The target is the acetyltransferase YpeA from Clostridia.

Target sequence: MIIRQMDINDYEEILKLWTEVPNVESNQLQSKDKLERFLRKNSSYNLVCQVNNKIIGTLLCGSDGQRAHIYHLAIREDYRSKETESYMINELIRKLKKDGVEECSLFVRDYNYEEQDFWITEGWKESRELLIFSRKL

Starting minibinder sequence: MSPVERVLAYVRRRLRAYRRRVARQGRPPTRRERSDFLVDLLQGAADVFIENGGDFSDWFDIVEEVLRRA

Predicted complex (target, then binder):
């Protein structure tokens, strides 16, 4: 299992993966030119995971040098496990720490307790600034 | 239009449509419905931002603005 930077030459394989993963809620990156532009501006933290020279997972993350945000984490169903997710996230965190980034965030639905528990187990914590706002009416 | 301006235009359209939909419903949205909308809104904002070549240095300001408006 190899984790490396995403390259624009990966586009067709990535697009296929994103169409196969049922929980990828946003696949508006259907333009190769637009993905290429994003990768150039946000180059360090967009990762692919490979097994036997096939891409089985993708992670899109951007950073301003102080904070980072994970936009997408998609793993092919037959490789989906807590170990695979942890491996990709830990490689991202290692790179972010090396570069002096102080915080990384992502969005989780407030009713998705299983996903929240996963992130808590991985050493993440809930932040009011990055969670769904709710207000009793 | 800049990437930031395009994102904010997208957010305004989505919020207006959502608020009209909630008003037609005749009941307040559930917690699940609000959570789904907000995450979908933020994810859609990210997609518009990426699609228009946004510089990540603007991203957290956008998130704060979306959360303030929602």
């Amino acid at each position: 299992m190899i984790i490396r930077q995403m390259d624009i030459n990966d586009y067709e394989e990535i697009l296929k993966l994103w169409t196969e993963v049922p929980n990828v809620e946003s696949n508006q990156l259907q333009s190769k030119d637009k993905l290429e532009r994003f990768l150039r501006k946000n180059s360090s933290y967009n990762l692919v995971c490979q097994v036997n020279n096939k891409i089985i997972g993708t992670l899109l993350c951007g950073s301003d040098g102080q904070r980072a945000h994970i936009y997408h984490l998609a793993i092919r169903e037959d490789y989906r496990s807590k170990e695979t997710e942890s491996y990709m996230i830990n490689e991202l965190i290692r790179k972010l720490k090396k570069d002096g980034v102080e915080e990384c965030s992502l969005f989780v639905r407030d009713y998705n307790y299983e996903e929240q528990d996963f992130w808590i187990t991985e050493g993440w914590k809930e932040s009011r600034e990055l969670l769904i706002f709710s207000r009793k009416l | 239009m800049s990437p930031v301006e395009r994102v904010l235009a997208y957010v305004r359209r989505r919020l207006r449509a959502y608020r009209r939909r909630v008003a037609r419903q005749g009941r307040p949205p559930t917690r699940r419905e609000r959570s789904d909308f907000l995450v979908d809104l933020l994810q859609g904002a990210a997609d518009v931002f990426i699609e228009n070549g946004g510089d990540f240095s603007d991203w957290f300001d956008i998130v704060e603005e979306v959360l303030r408006r929602a």

All structures and outcomes described here are computed by a predictive model, not measured, and real binding may differ.

## Variant 1: p.Ala46Arg

Ala46, in the binder's second helix, rests against the target's Tyr71. Replacing it with arginine is predicted to be deleterious. The model cannot place the variant with confidence, perhaps because a long, charged side chain is hard to accommodate here in this design.

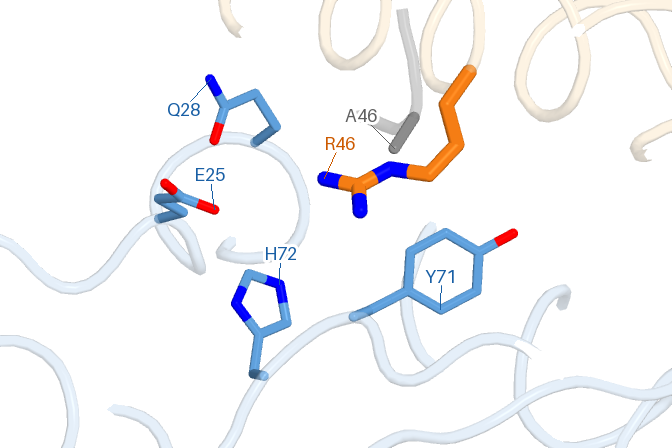
The p.Ala46Arg swap near target Gln28, Tyr71 and His72, with the old side chain gray, the new one orange and target residues blue. Here and below, any dashes link polar atoms that lie close in one sampled model; the text follows the consensus of the predictions, so the two can differ.

## Variant 2: p.Trp59Tyr

In the binder's third helix, Trp59 lies against the target's His69 and Phe107. The swap to tyrosine is computed to be unfavorable, and no reliable pose emerges. A single ring may cover these two residues less well than tryptophan's larger indole.

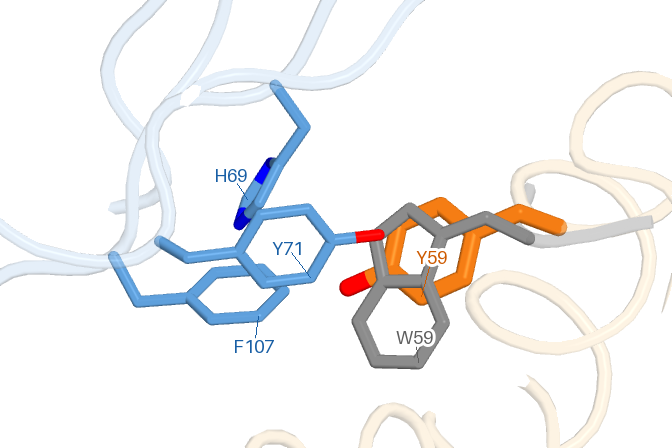
The p.Trp59Tyr swap with target His69, Tyr71 and Phe107.

## Variant 3: p.Asp36Arg and p.Ala46Arg

Binder Asp36, in the second helix, forms a salt bridge with target Arg109 and both hydrogen-bonds to and packs against target Tyr111. Here it becomes arginine, as does Ala46, the neighbor of target Tyr71. The pair is predicted to be strongly deleterious, a larger setback than p.Ala46Arg alone. With the pose uncertain, no contacts can explain the difference.

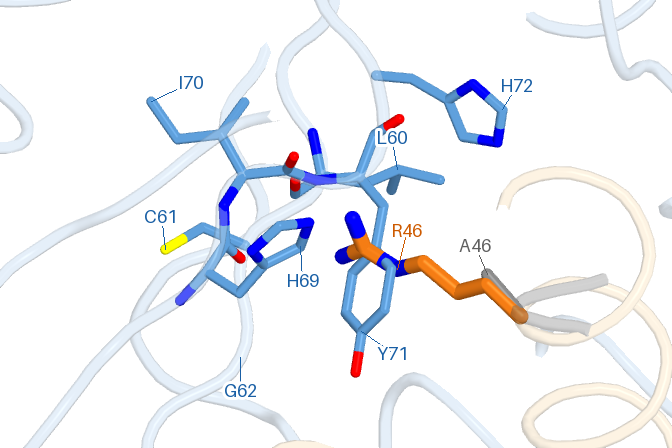
The p.Ala46Arg swap, laid onto the earlier pose, near target His69, Tyr71 and His72.

## Variant 4: p.Asp36Arg

Made alone, the swap of Asp36, the partner of target Arg109 and Tyr111, is predicted to be neutral. The binder shifts, and its Arg36 and Arg32 form salt bridges with target Asp110, while its Arg31 loses one. New interactions seem to balance the old, so the cost in variant 3 apparently depends on Arg46 being present.

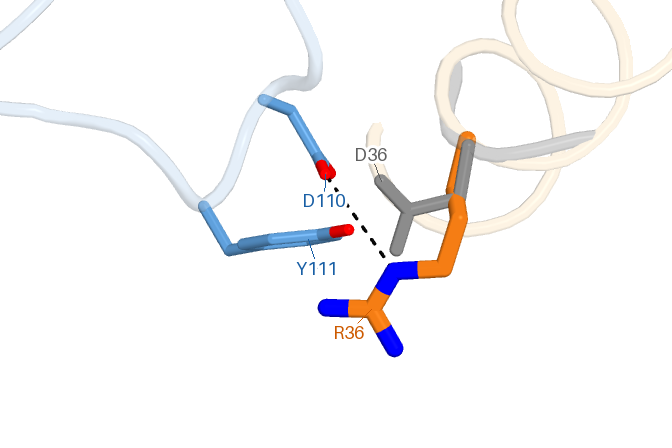
The p.Asp36Arg swap with target Asp110 and Tyr111, the old binder laid onto the new pose.

## Variant 5: p.Leu38Met

Leu38, in the binder's second helix, touches the target's Ile132. Methionine, also hydrophobic but more flexible, is predicted to be neutral here. It makes no persistent contact with the target, suggesting that the leucine contact contributes little.

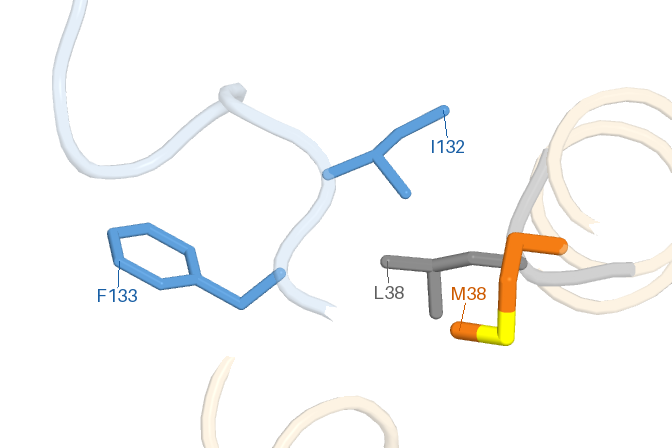
The p.Leu38Met swap near target Ile132 and Phe133.

## Variant 6: p.Leu38Arg and p.Phe56Leu

This variant changes both Leu38, beside target Ile132, and Phe56, which reaches from the third helix to target Gly62, Ser63, Asp64, Ala68, His69 and Tyr71. The combination is computed to be unfavorable and leaves the binder's placement uncertain. A charge at a hydrophobic site or leucine's shorter reach could be responsible, but the two cannot be separated.

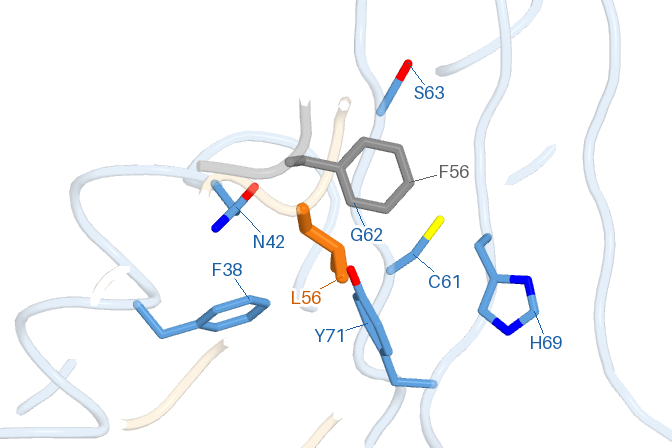
The p.Phe56Leu swap, laid onto the earlier pose, near target Gly62, Ser63, His69 and Tyr71.

## Variant 7: p.Arg31Asn

Arg31, in the binder's second helix, pairs with the target's Asp110. The swap to uncharged asparagine is predicted to be neutral. Asn31 finds no lasting partner, and binder Ser35 also loses its contacts with target Asp110 and Tyr111. These polar interactions appear dispensable, and the starting design remains the running best.

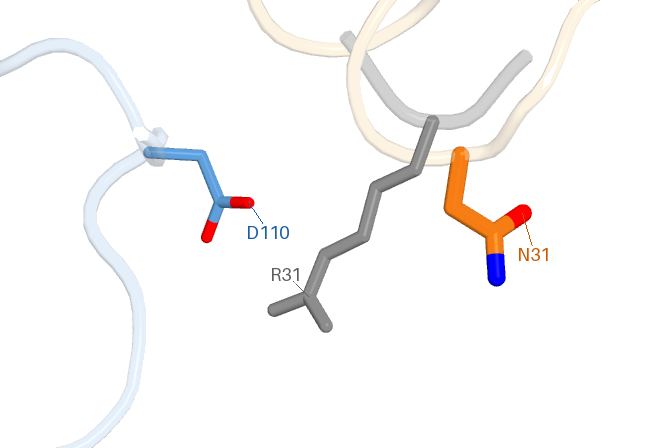
The p.Arg31Asn swap with target Asp110.

## Variant 8: p.Asp36Pro and p.Ile50Phe

Proline replaces Asp36, the partner of target Arg109 and Tyr111, while phenylalanine replaces Ile50, which contacts target Phe38 and Tyr71 from the second helix. Together they are predicted to be beneficial, and both are carried forward in the new running best.

The pose shifts, bringing Pro36 against target Asp110, while Phe50 keeps both aromatic neighbors. Binder Val39 now meets target Leu131, and binder Asp47 and Glu51 gain hydrogen bonds to target Tyr71 and Arg37, respectively. Several earlier contacts with target Asp110 and Tyr111 disappear. Better packing among aromatic rings is plausible, although this variant alone cannot assign credit to either swap.

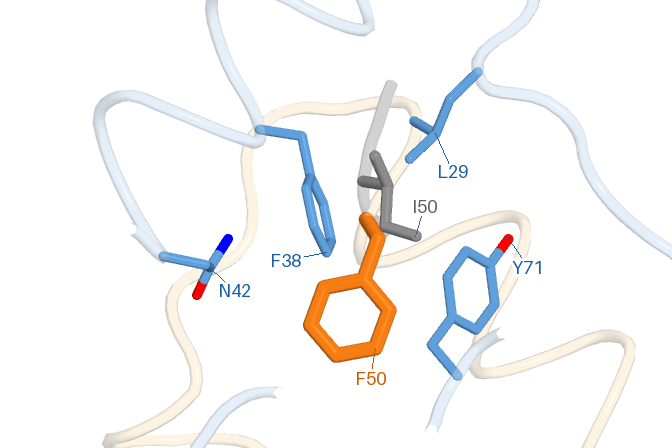
The p.Ile50Phe swap with target Leu29, Phe38, Asn42 and Tyr71.

## Variant 9: p.Phe60Asp

In the running best, Phe60 of the third helix covers target Asp64, Arg67, Ala68 and His69. Aspartate in its place is computed to be strongly unfavorable, and the model no longer settles on a pose. The swap probably costs a broad packing surface while bringing a negative charge close to target Asp64.

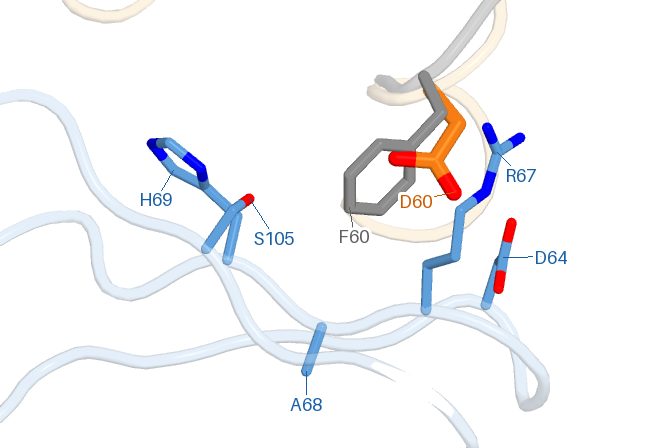
The p.Phe60Asp swap, laid onto the earlier pose, near target Asp64, Arg67, Ala68 and His69.

## Variant 10: p.Ser35Arg

Ser35, in the binder's second helix, now hydrogen-bonds to the backbone of target Glu129. The swap to arginine is predicted to be beneficial and enters the running best. Arg35 forms salt bridges with target Asp110 and Glu126 and lies along Glu129 and Leu131. Its length and positive charge seem well matched to these acidic loops.

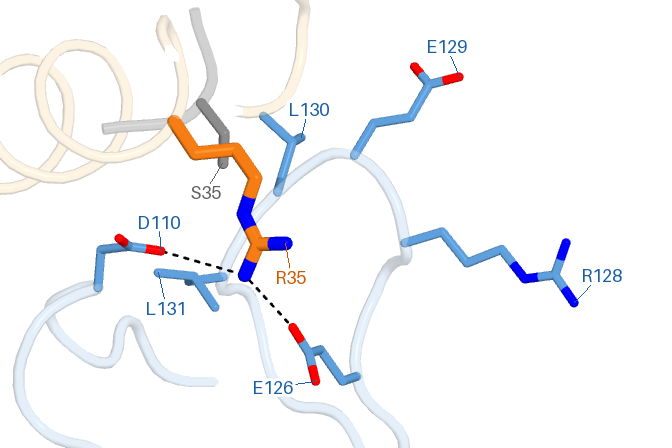
The p.Ser35Arg swap with target Asp110, Glu126, Glu129 and Leu131.

## Variant 11: p.Gln43Ile

Gln43, also in the second helix, leans on the target's Arg109. Isoleucine here is computed to be strongly favorable and is carried forward. Ile43 retains that contact and adds target Phe107. Elsewhere, binder Leu42 reaches target Ile132, and binder Glu64 switches its salt bridge from target Arg67 to Arg128. A compact hydrophobic group likely suits the Phe107 ring and the aliphatic stem of Arg109 better than a polar amide does.

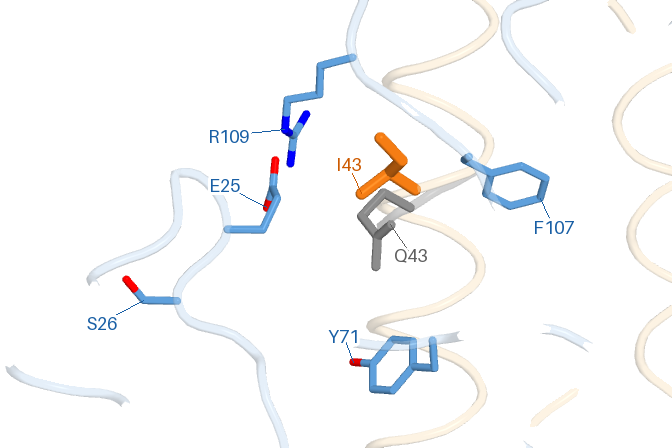
The p.Gln43Ile swap with target Tyr71, Phe107 and Arg109.

## Variant 12: p.Asp40Glu

Binder Asp40, in the second helix, forms a salt bridge with target Arg109. Lengthening it to glutamate is predicted to be neutral. Glu40 preserves the bridge and adds some packing against the same arginine, so either acid appears to serve. Aspartate stays.

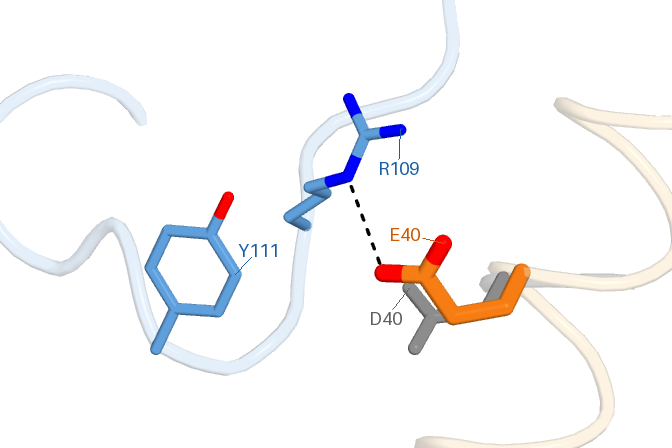
The p.Asp40Glu swap with target Arg109 and Tyr111.

## Variant 13: p.Ala46Arg and p.Phe50Ile

Ala46, against target Tyr71, becomes arginine, and Phe50, against target Phe38 and Tyr71, reverts to isoleucine. The pair is predicted to be deleterious. Arg46 now hydrogen-bonds to target His69 and contacts Tyr71 and Phe107, while Ile50 touches target Leu29, Phe38 and Tyr71. However, binder Asp47 loses its hydrogen bond to target Tyr71, and binder Glu64 its bridge to target Arg128. The losses may outweigh the gains, but neither swap can be blamed from this comparison alone.

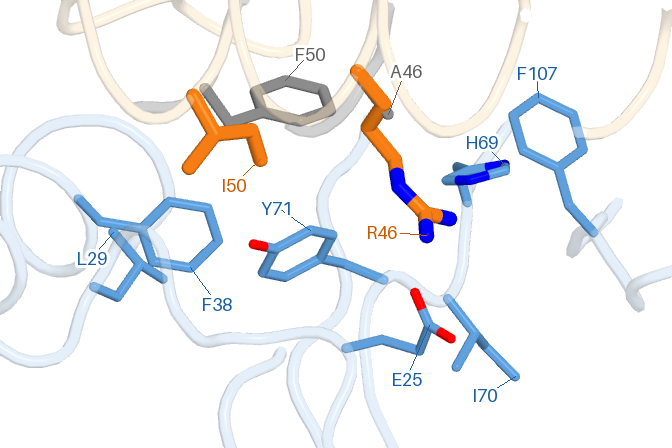
The p.Phe50Ile and p.Ala46Arg swaps with target Leu29, Phe38, His69, Tyr71 and Phe107.

## Variant 14: p.Ile43Leu

Binder Ile43, which sits on target Phe107 and Arg109, is exchanged for its isomer. The swap is computed to be unfavorable. Leu43 touches the same residues, so the contacts do not explain the result. Isoleucine's branching near the backbone may simply fit better.

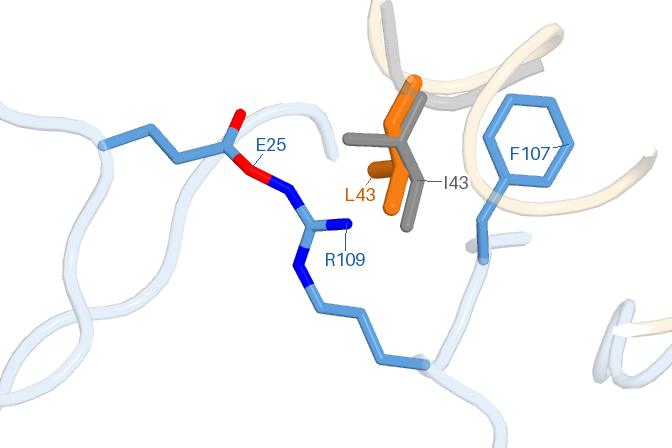
The p.Ile43Leu swap with target Glu25, Phe107 and Arg109.

## Variant 15: p.Phe50Ile

Here only Phe50, the neighbor of target Phe38 and Tyr71, is changed. The reversion is predicted to be strongly deleterious. Ile50 keeps both neighbors and adds target Leu29, but binder Leu42, Phe56 and Phe60 lose contact with target Ile132, Phe38 and Asp64, respectively. The ring may therefore help seat both helices, which supports a role for Phe50 in variant 8. The milder setback in variant 13 suggests that Arg46 partly compensates when the ring is absent.

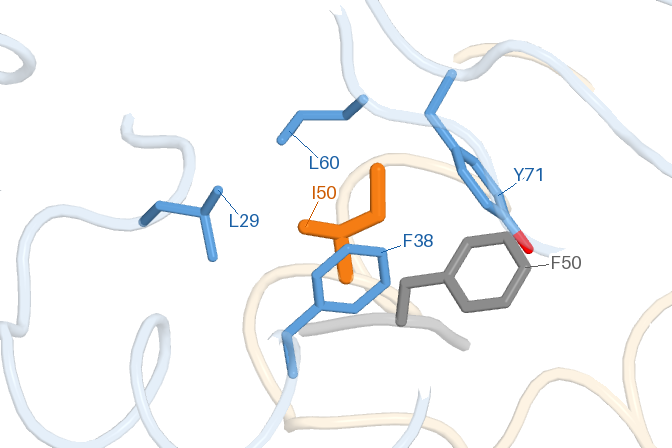
The p.Phe50Ile swap with target Leu29, Phe38, Leu60 and Tyr71.

## Variant 16: p.Phe56Met

Binder Phe56 now contacts target Phe38, Asn42, Gly62 and Ser63. The swap to methionine is computed to be favorable, giving a new running best. Met56 lies along target Gly62, Ser63 and Asp64, and the adjacent binder Asp55 gains a salt bridge with target Lys41. A long, unbranched side chain may follow this surface more easily than a rigid ring.

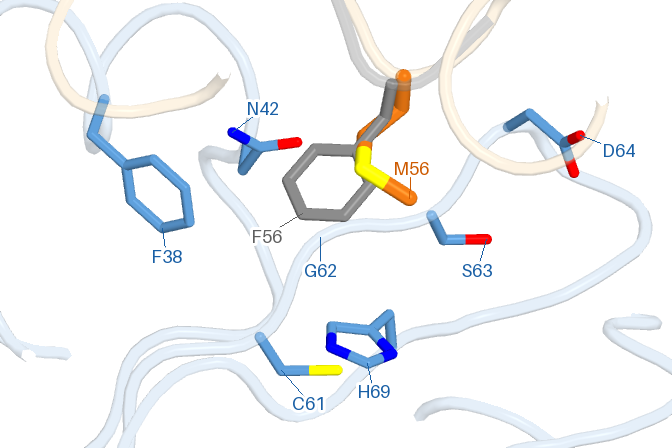
The p.Phe56Met swap with target Phe38, Asn42, Gly62, Ser63 and Asp64.

## Variant 17: p.Leu67Trp

Near the end of the binder's third helix, Leu67 rests on target Arg128. Tryptophan at this position is predicted to be deleterious. Trp67 keeps that contact and adds target Leu130, so no lost interaction accounts for the outcome. Its bulk may be awkward here.

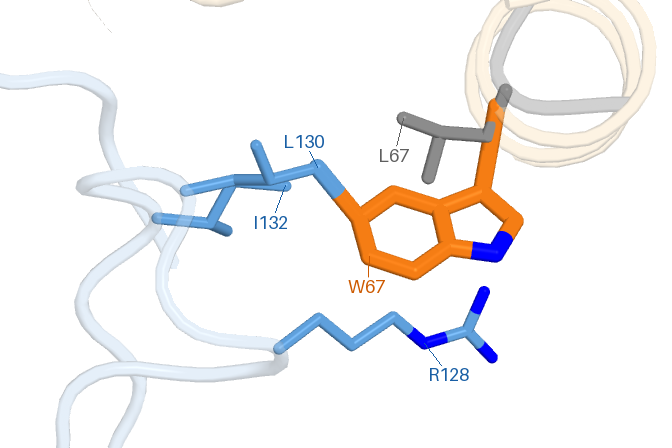
The p.Leu67Trp swap with target Arg128, Leu130 and Ile132.

## Variant 18: p.Pro36Arg

Binder Pro36 abuts the target's Asp110. The swap to arginine is predicted to be neutral, and proline is retained. Arg36 touches the same aspartate, whose salt bridge passes from binder Arg35 to binder Arg32, and Arg32 also hydrogen-bonds to target Tyr113. As in variant 4, partners seem to be exchanged without net gain.

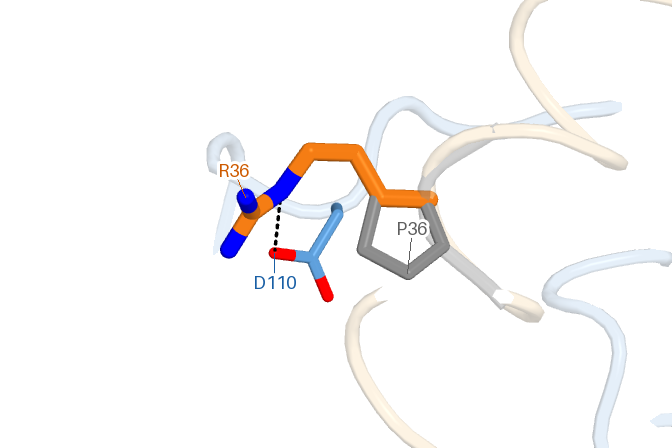
The p.Pro36Arg swap with target Asp110.

## Variant 19: p.Phe50Tyr

This swap adds a hydroxyl to Phe50, the binder ring against target Phe38 and Tyr71. It is computed to be unfavorable. Tyr50 additionally reaches target Leu29 and Lys34, but binder Asp47 loses its hydrogen bond to target Tyr71, and binder Asp55 its bridge to target Lys41. The hydroxyl may crowd a largely hydrophobic site and disturb the polar pairs around it.

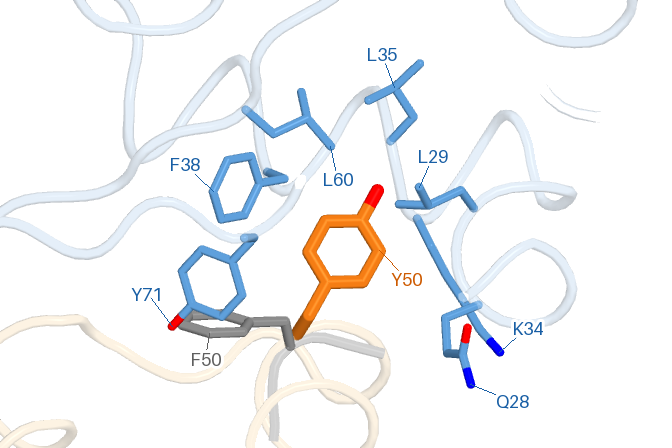
The p.Phe50Tyr swap with target Leu29, Lys34, Phe38 and Tyr71.

## What the predictions favor

The best design overall is variant 16, which carries p.Ser35Arg, p.Asp36Pro, p.Gln43Ile, p.Ile50Phe and p.Phe56Met. It is computed to be far more favorable than the starting design, with a confidently predicted interface.

Final sequence: MSPVERVLAYVRRRLRAYRRRVARQGRPPTRRERRPFLVDLLIGAADVFFENGGDMSDWFDIVEEVLRRA

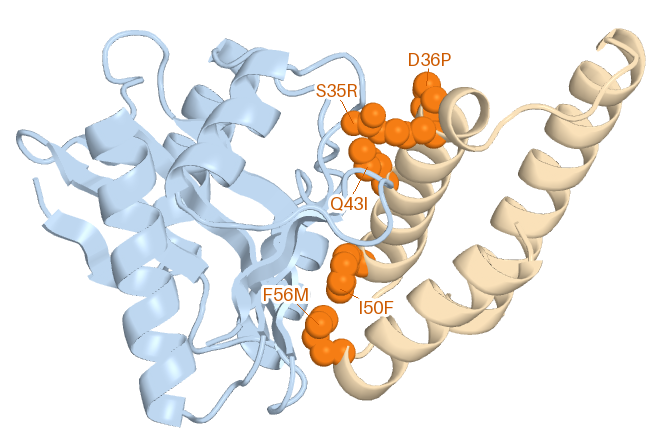
The final complex, with the target pale blue, the binder pale orange and side chains that differ from the start shown as orange spheres.

The predictions favor a closely fitted hydrophobic core on the binder's second and third helices. Position 50 does best with phenylalanine against target Phe38 and Tyr71, position 43 with isoleucine against target Phe107 and Arg109, and position 56 with methionine along target Gly62 to Asp64. Large aromatic side chains are preferred at 59 and 60, around target His69.

Around this core, the favored charges complement the target's. Binder Arg35 reaches target Asp110 and Glu126, and either acid at 40 pairs with target Arg109. Binder Glu51, Asp55 and Glu64 meet target Lys34, Lys41 and Arg128, respectively, though these three were never varied. Positions 31, 36 and 38 tolerate the single swaps tried.

The predictions argue against a smaller ring at 59, an acid at 60, tryptophan at 67 and, at least in the starting design, arginine at 46. Even close substitutes, such as leucine at 43 or tyrosine at 50, are disfavored, suggesting that precise shape matters more to this target than touching additional residues.